Our target was the MazF family toxin component of a toxin-antitoxin system from Secundilactobacillus malefermentans.

Target sequence: MNEIVTVFIEYTEINGGKKRPALVYQRNEESLILLRITSHFENKSAKIKKQYYHIDKWEQANLAKESWIDVGSTETFPAHGLNLKVIGQLSLLDKVGLSKFIENFYHQ

Starting nanobody, numbered sequentially like the target: QVQLQESGGGLVQAGGSLRLSCAASGSIDNRVVWTWYRQAPGKQREWVATMQEDGSVQYASSVEGRFTLSRDNAKNTVYLQMNSLKPEDTAVYYCNLLFRLEEYWGQGTQVTVSS

Here is the predicted structure of the unmutated complex.
Amino acid sequence: MNEIVTVFIEYTEINGGKKRPALVYQRNEESLILLRITSHFENKSAKIKKQYYHIDKWEQANLAKESWIDVGSTETFPAHGLNLKVIGQLSLLDKVGLSKFIENFYHQ
Amino acid sequence: QVQLQESGGGLVQAGGSLRLSCAASGSIDNRVVWTWYRQAPGKQREWVATMQEDGSVQYASSVEGRFTLSRDNAKNTVYLQMNSLKPEDTAVYYCNLLFRLEEYWGQGTQVTVSS
């Protein structure tokens, strides 16, 4: 599986639990690196908001609501340790925007 | 730059225990994800255990109940306590650190479990 990242998924862990949306940021044969997605922006502190990337084309990506990607909250799961479904794809505009946002956030 | 140093591997008899350590050097903080992988001769590398940023841990079913992953944030170190070792646990164990969306790998440490 050599597909490169930036797809939106809905997943649960193999053990069950709550369905969650996430962006697959990177994968290798062993693991997926996920970034959390949230639609709850307004009530966050100003500091936390600085790590939230606003998805411009969220409707095109099949997200139900205006959403943000949390670039400061990562998780790693084994590639075969999730029950997942691809729900959409990050637009080209947002691929560029996210990349620039990550660079600015971590290399200020 | 971040560098990882693994230690604690060796030869042990079946039923025994080993504790692996992985220490990160360089400037990091506690917003990291730690993962152990292992690779036996002639097999693909497999995931063993991950400690997420919030401290929660997931284990492969083959090691759950026998292995325990813990961390010491003051030392930027994770430990893999391996109990009730079996010959099928024989592998090179690799430490992986995800920090600021970049992965870092150790060189691996050999664990050999004799019957």

All the structures and binding changes you will meet here came from a computational model assessing predicted interfaces, and none was measured.

According to the structural model, R100N, in the binder's CDR3, greatly decreased binding. The arginine had rested against the target's helical Y106 and hydrogen-bonded to its backbone. With asparagine, the model could not place the binder reliably, perhaps because the shorter side chain could not reach far enough to do both jobs.

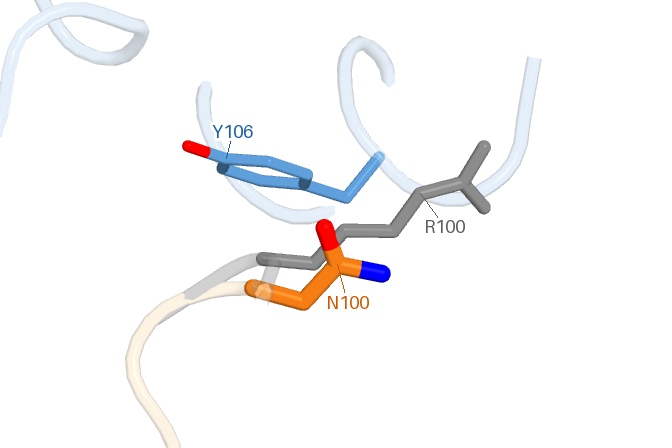
R100N beside target Y106, with the old side chain in gray, the new one in orange and target residues in blue. Dashes in these pictures mark polar contacts in a single prediction; the text counts only contacts that most of the models share.

Checked in silico, V33S in CDR1 looked like an upgrade. Valine had only grazed target strand residues T74 and T76, whereas serine hydrogen-bonded to T76, plausibly making better use of the position. Elsewhere, binder W47 picked up target I14, and binder E103 moved from target I33 toward N28 and S31, while binder Y37 lost its bond to S31. This variant became the parent sequence.

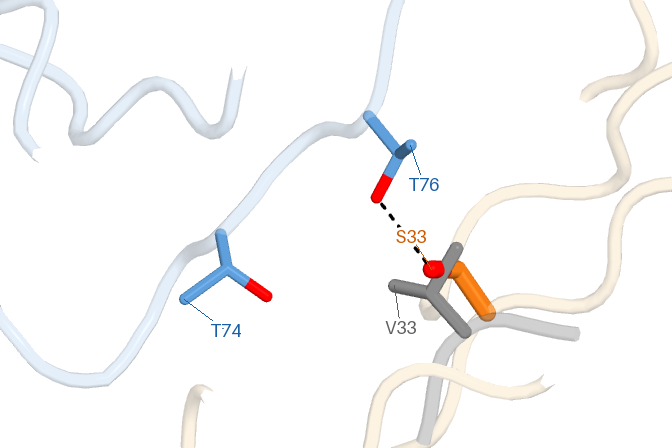
V33S with target T74 and T76.

With S33P/Q52F, the binder was predicted to hold the target far less firmly, and no trustworthy pose emerged. In the parent sequence, S33 bonded to target T76, while Q52 in CDR2 lay against E75 and bonded to the T76 backbone. Neither new side chain can donate such a bond, and proline also constrains the backbone, but either mutation could have been responsible.

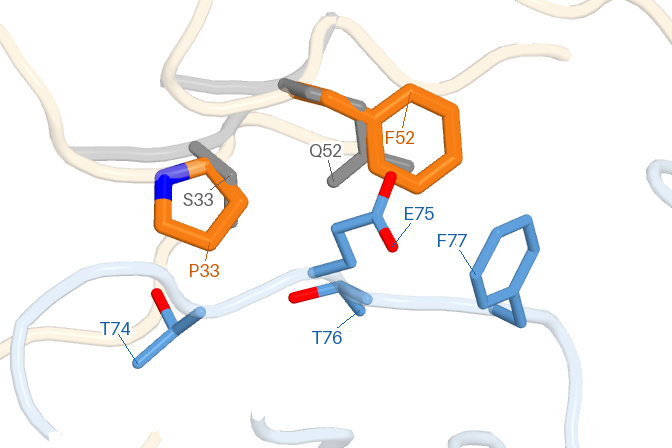
S33P/Q52F laid onto the parent pose, with target T74, E75, T76 and F77.

When E103L was introduced into CDR3, the computed verdict was impairment. Glutamate had hydrogen-bonded to target N28 and S31; leucine instead leaned on target N2 and I33. Binder E53 also lost its bond to T74. New interactions elsewhere did not compensate, suggesting that this largely polar patch suited a side chain able to hydrogen-bond.

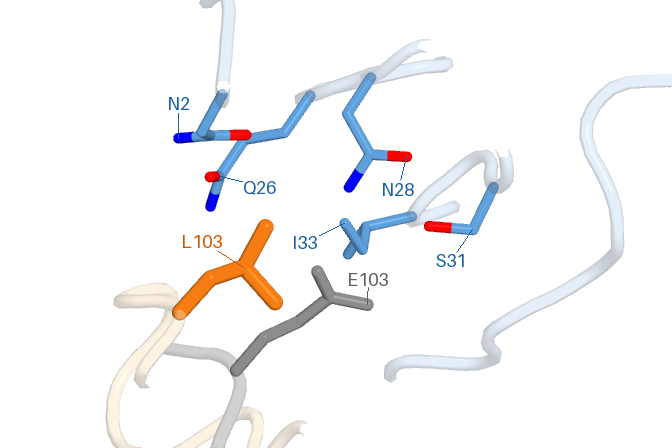
E103L with target N2, Q26, N28, S31 and I33.

For E53I, in CDR2, the calculation gave weaker binding. Glutamate's hydrogen bond to target T74 disappeared, and isoleucine merely brushed G72 and T74. Binder S33 lost its bond to T76 as well, so a nonpolar residue here seemed to loosen the hold on that strand.

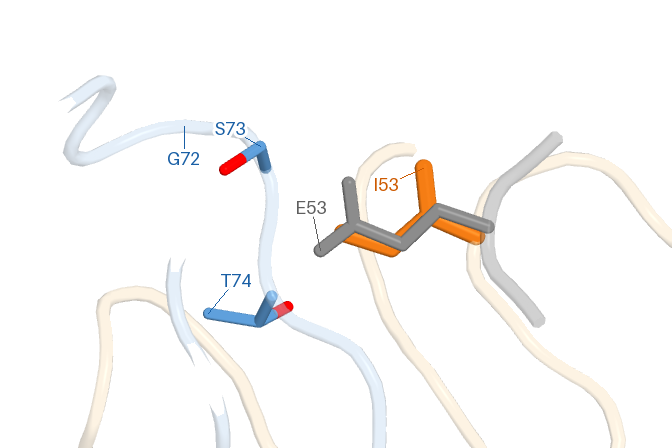
E53I with target G72, S73 and T74.

Back in CDR3, R100I strongly disfavored binding in the model. As with asparagine, there was no dependable pose. Neither a short polar residue nor a hydrophobic one had replaced arginine at target Y106, so its combination of reach and hydrogen-bond donors probably mattered.

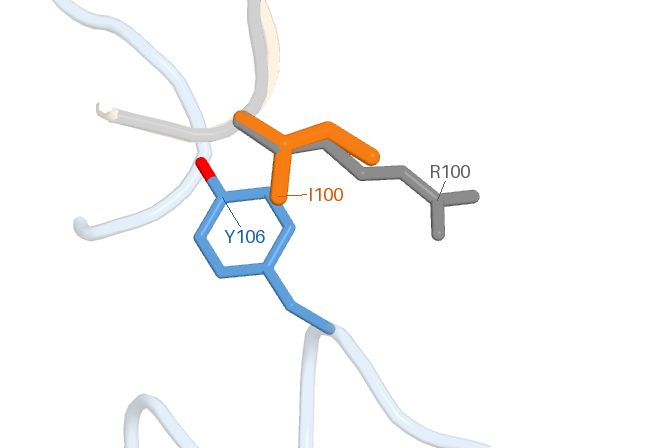
R100I with target Y106.

The structural model indicated that E53R sharply decreased binding. Arginine gave up the bond to target T74 and turned to the loop residue G72, touching it and bonding to its backbone. Binder R31 lost those same interactions. The long, positive side chain may have displaced its like-charged neighbor while leaving T74 unserved.

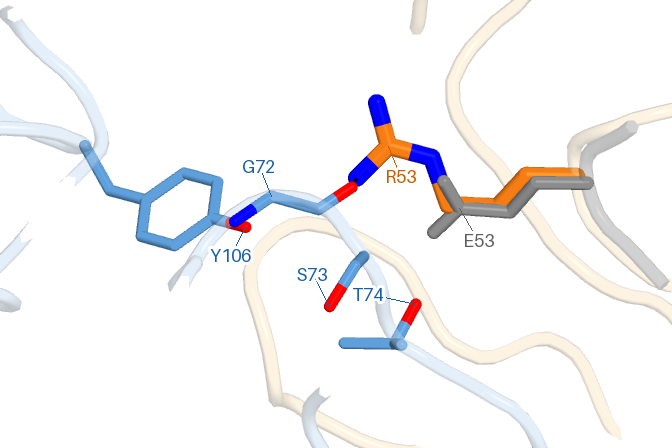
E53R with target G72, S73, T74 and Y106.

On a computational check, V57L/E103D looked like a major downgrade. V57 in CDR2 had scarcely reached target N15, and leucine found no lasting partner. The shorter aspartate at 103 kept a bond to target N28 but exchanged S31 for N2, and binder W105 came away from target E30. These modest changes did not clearly explain so large a drop, or show which mutation caused it.

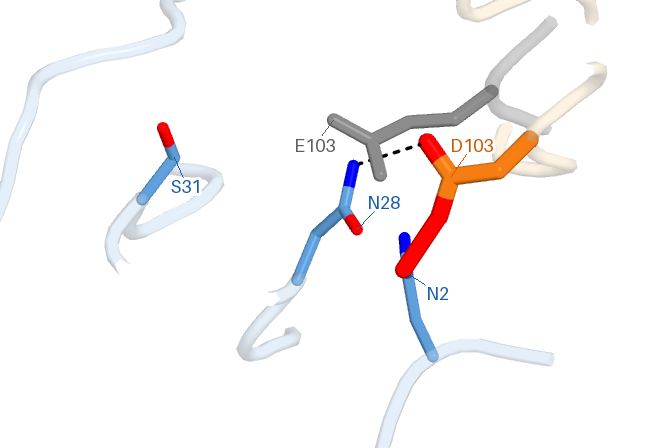
E103D with target N2, N28 and S31.

Carrying R31L/L101G, the binder held the target much less firmly in the prediction, with no credible pose. R31 in CDR1 had bonded to the backbone of target G72, and L101 in CDR3 had nestled among target Y25, I102 and Y106. Glycine would leave that hydrophobic patch uncovered and make the loop more flexible, although the loss of arginine could also have contributed.

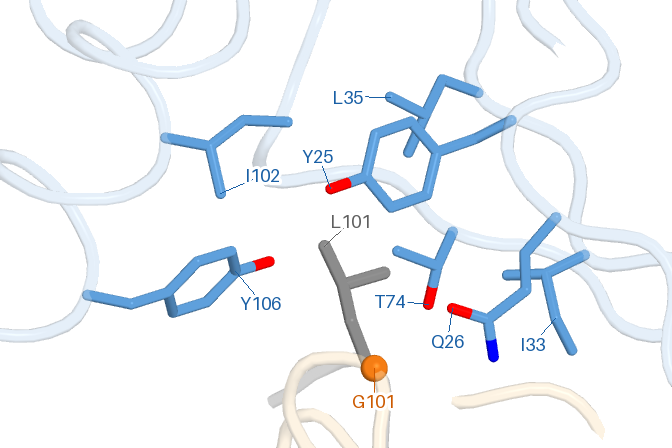
L101G laid onto the parent pose, with target Y25, Q26, I33, L35, T74, I102 and Y106.

Once E53Q was introduced, the model's verdict was improvement. Glutamine preserved the hydrogen bond to target T74, which isoleucine and arginine had both lost, and binder Q58 gained contact with target I14. A neutral group of similar size may have been easier to accommodate near the target's acidic E75. We carried this variant forward as the parent sequence.

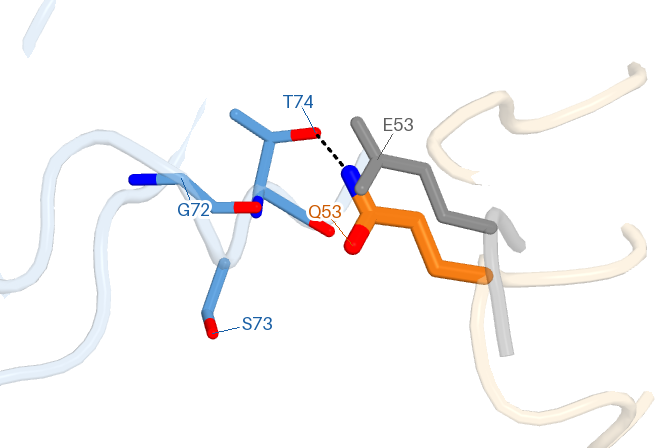
E53Q with target G72, S73 and T74.

The computed result for S33I/E103H was tighter binding. Isoleucine traded serine's bond to T76 for packing along target T74, E75 and T76, a stretch the original valine had hardly reached. Histidine exchanged the bonds to target N28 and S31 for one to Q26, while resting on the target's I33. Binder Q53 also gained a bond to the T74 backbone, and framework R45 a salt bridge with target E30. The credit could not be divided between the mutations, and both entered the parent sequence.

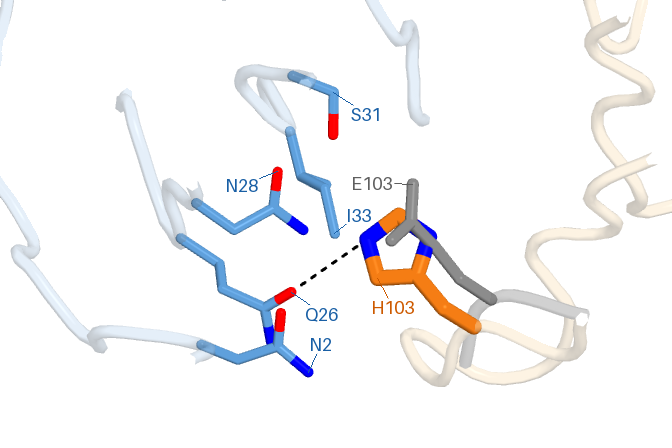
E103H with target N2, Q26, N28, S31 and I33.

Within CDR3, L98F was predicted to disfavor binding heavily. Leucine had sat against target I33; phenylalanine kept that contact and added T74. The contacts alone did not explain the loss, though the ring may have been too bulky for the space.

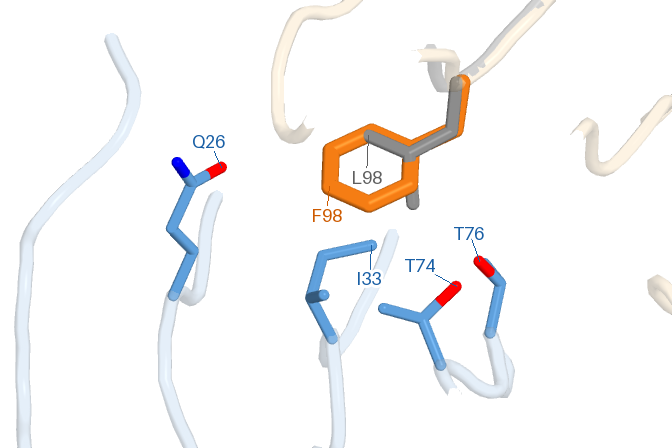
L98F with target Q26, I33, T74 and T76.

According to the model, Q52L decreased binding drastically, leaving the binder without a reliable placement. Leucine is close to glutamine in size, but lacks the amide that had bonded to the backbone of target T76 while the side chain lay against E75. That bond was probably an anchor, and its removal might also account for the earlier S33P/Q52F result.

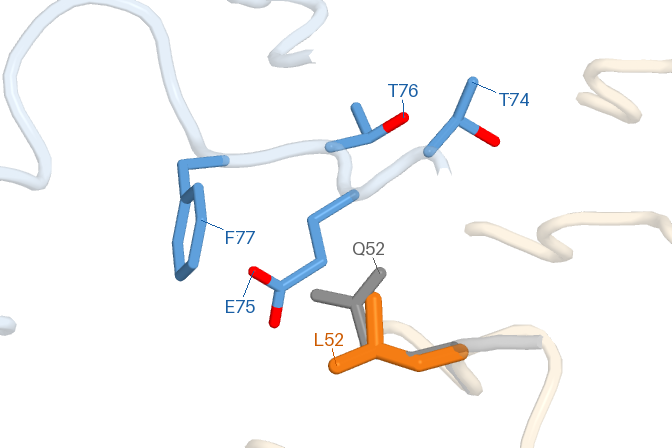
Q52L laid onto the parent pose, with target T74, E75, T76 and F77.

Examined in silico, H103F looked like a steep downgrade. Phenylalanine still touched target I33 and also reached N2, but histidine's bond to Q26 was gone, as was binder W105's contact with E30. As with leucine here, hydrophobic packing alone appeared insufficient.

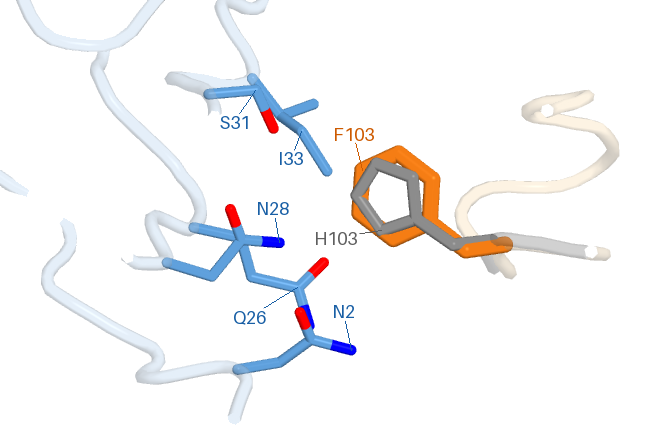
H103F with target N2, Q26, N28, S31 and I33.

With I33N/Q52S, the modelled binder held the target far less firmly. Of the strand residues that isoleucine had covered, asparagine retained only T74, and serine lost glutamine's hold on E75 and T76. The pose shifted: binder R31 moved onto target Y106, while R100 lost its bond there and L101 its packing. Loosening the strand contacts apparently disturbed the helix contacts too, though neither mutation was tested alone.

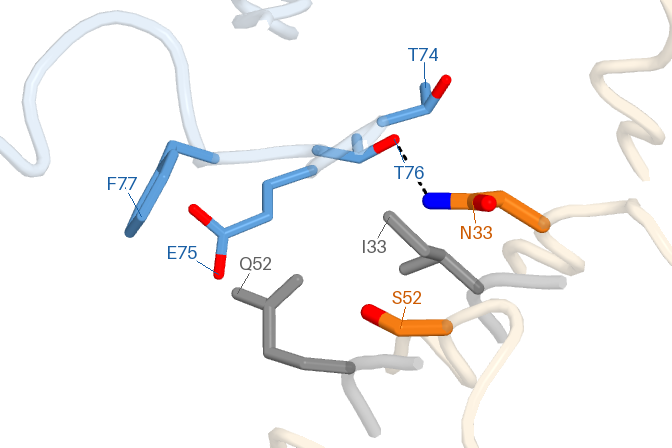
I33N/Q52S with target T74, E75, T76 and F77.

When H103N was introduced, the predicted verdict was impairment. Asparagine kept the bond to target Q26 but touched N2 instead of I33. Binder Q53 lost its bond to the T74 backbone, and W105 its contact with E30. Taken with the phenylalanine result, this suggested that histidine served well by hydrogen-bonding and packing at once.

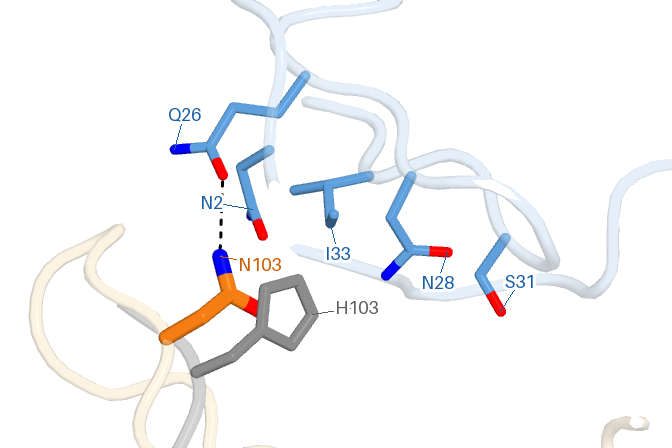
H103N with target N2, Q26, N28, S31 and I33.

For R31M, we obtained weaker computed binding. In this parent sequence, the CDR1 arginine lay against F105 on the target helix. Methionine left that contact and only skimmed G72, while binder W105 again lost target E30. A long nonpolar side chain seemed unable to stand in for arginine.

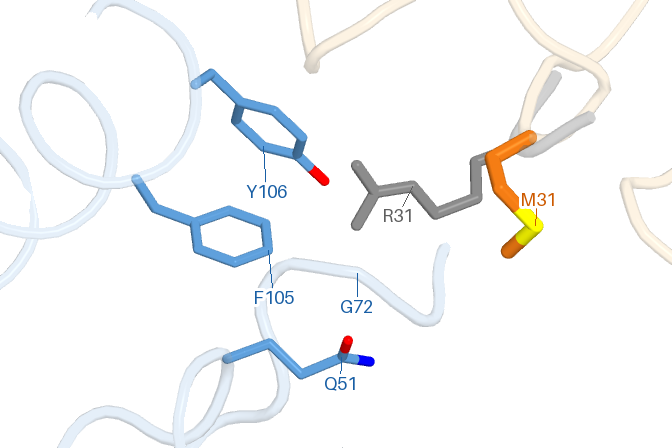
R31M with target Q51, G72, F105 and Y106.

The best design overall was therefore the S33I/E103H variant, which carried V33I/E53Q/E103H relative to the start. It was predicted to bind far better than the starting nanobody, and the model was confident in its interface.

Final sequence: QVQLQESGGGLVQAGGSLRLSCAASGSIDNRVIWTWYRQAPGKQREWVATMQQDGSVQYASSVEGRFTLSRDNAKNTVYLQMNSLKPEDTAVYYCNLLFRLEHYWGQGTQVTVSS

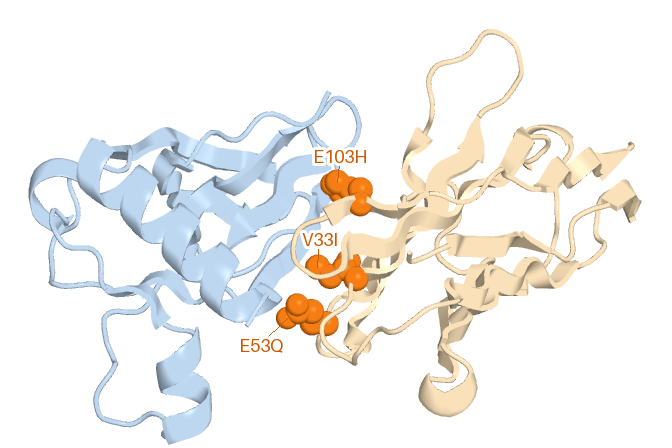
The final complex, with the target in pale blue, the binder in pale orange and side chains that differ from the start as orange spheres.

So what did this target want from a binder? Along its T74 to T76 strand, the predictions favored neutral hydrogen-bonding glutamines at binder positions 52 and 53. Beside them, serine at 33 improved on valine, and isoleucine packed along the strand in the best design. At the target helix, they favored arginine at 100 for Y106 and arginine at 31 for F105, with L101 covering the hydrophobic patch around Y25, I102 and Y106, although L101 was never changed alone.

Over the target's I33, they favored leucine at 98 and histidine at 103, the latter also bonding to Q26. Framework residues Y37, R45 and W105 surrounded target E30, W47 met P78, and CDR2's Q58 bonded to E13, but none of these was mutated. The predictions argued against purely hydrophobic replacements at 31, 52, 53, 100 and 103, shortening 100 or 103 to asparagine, arginine at 53, and an aromatic ring at 98.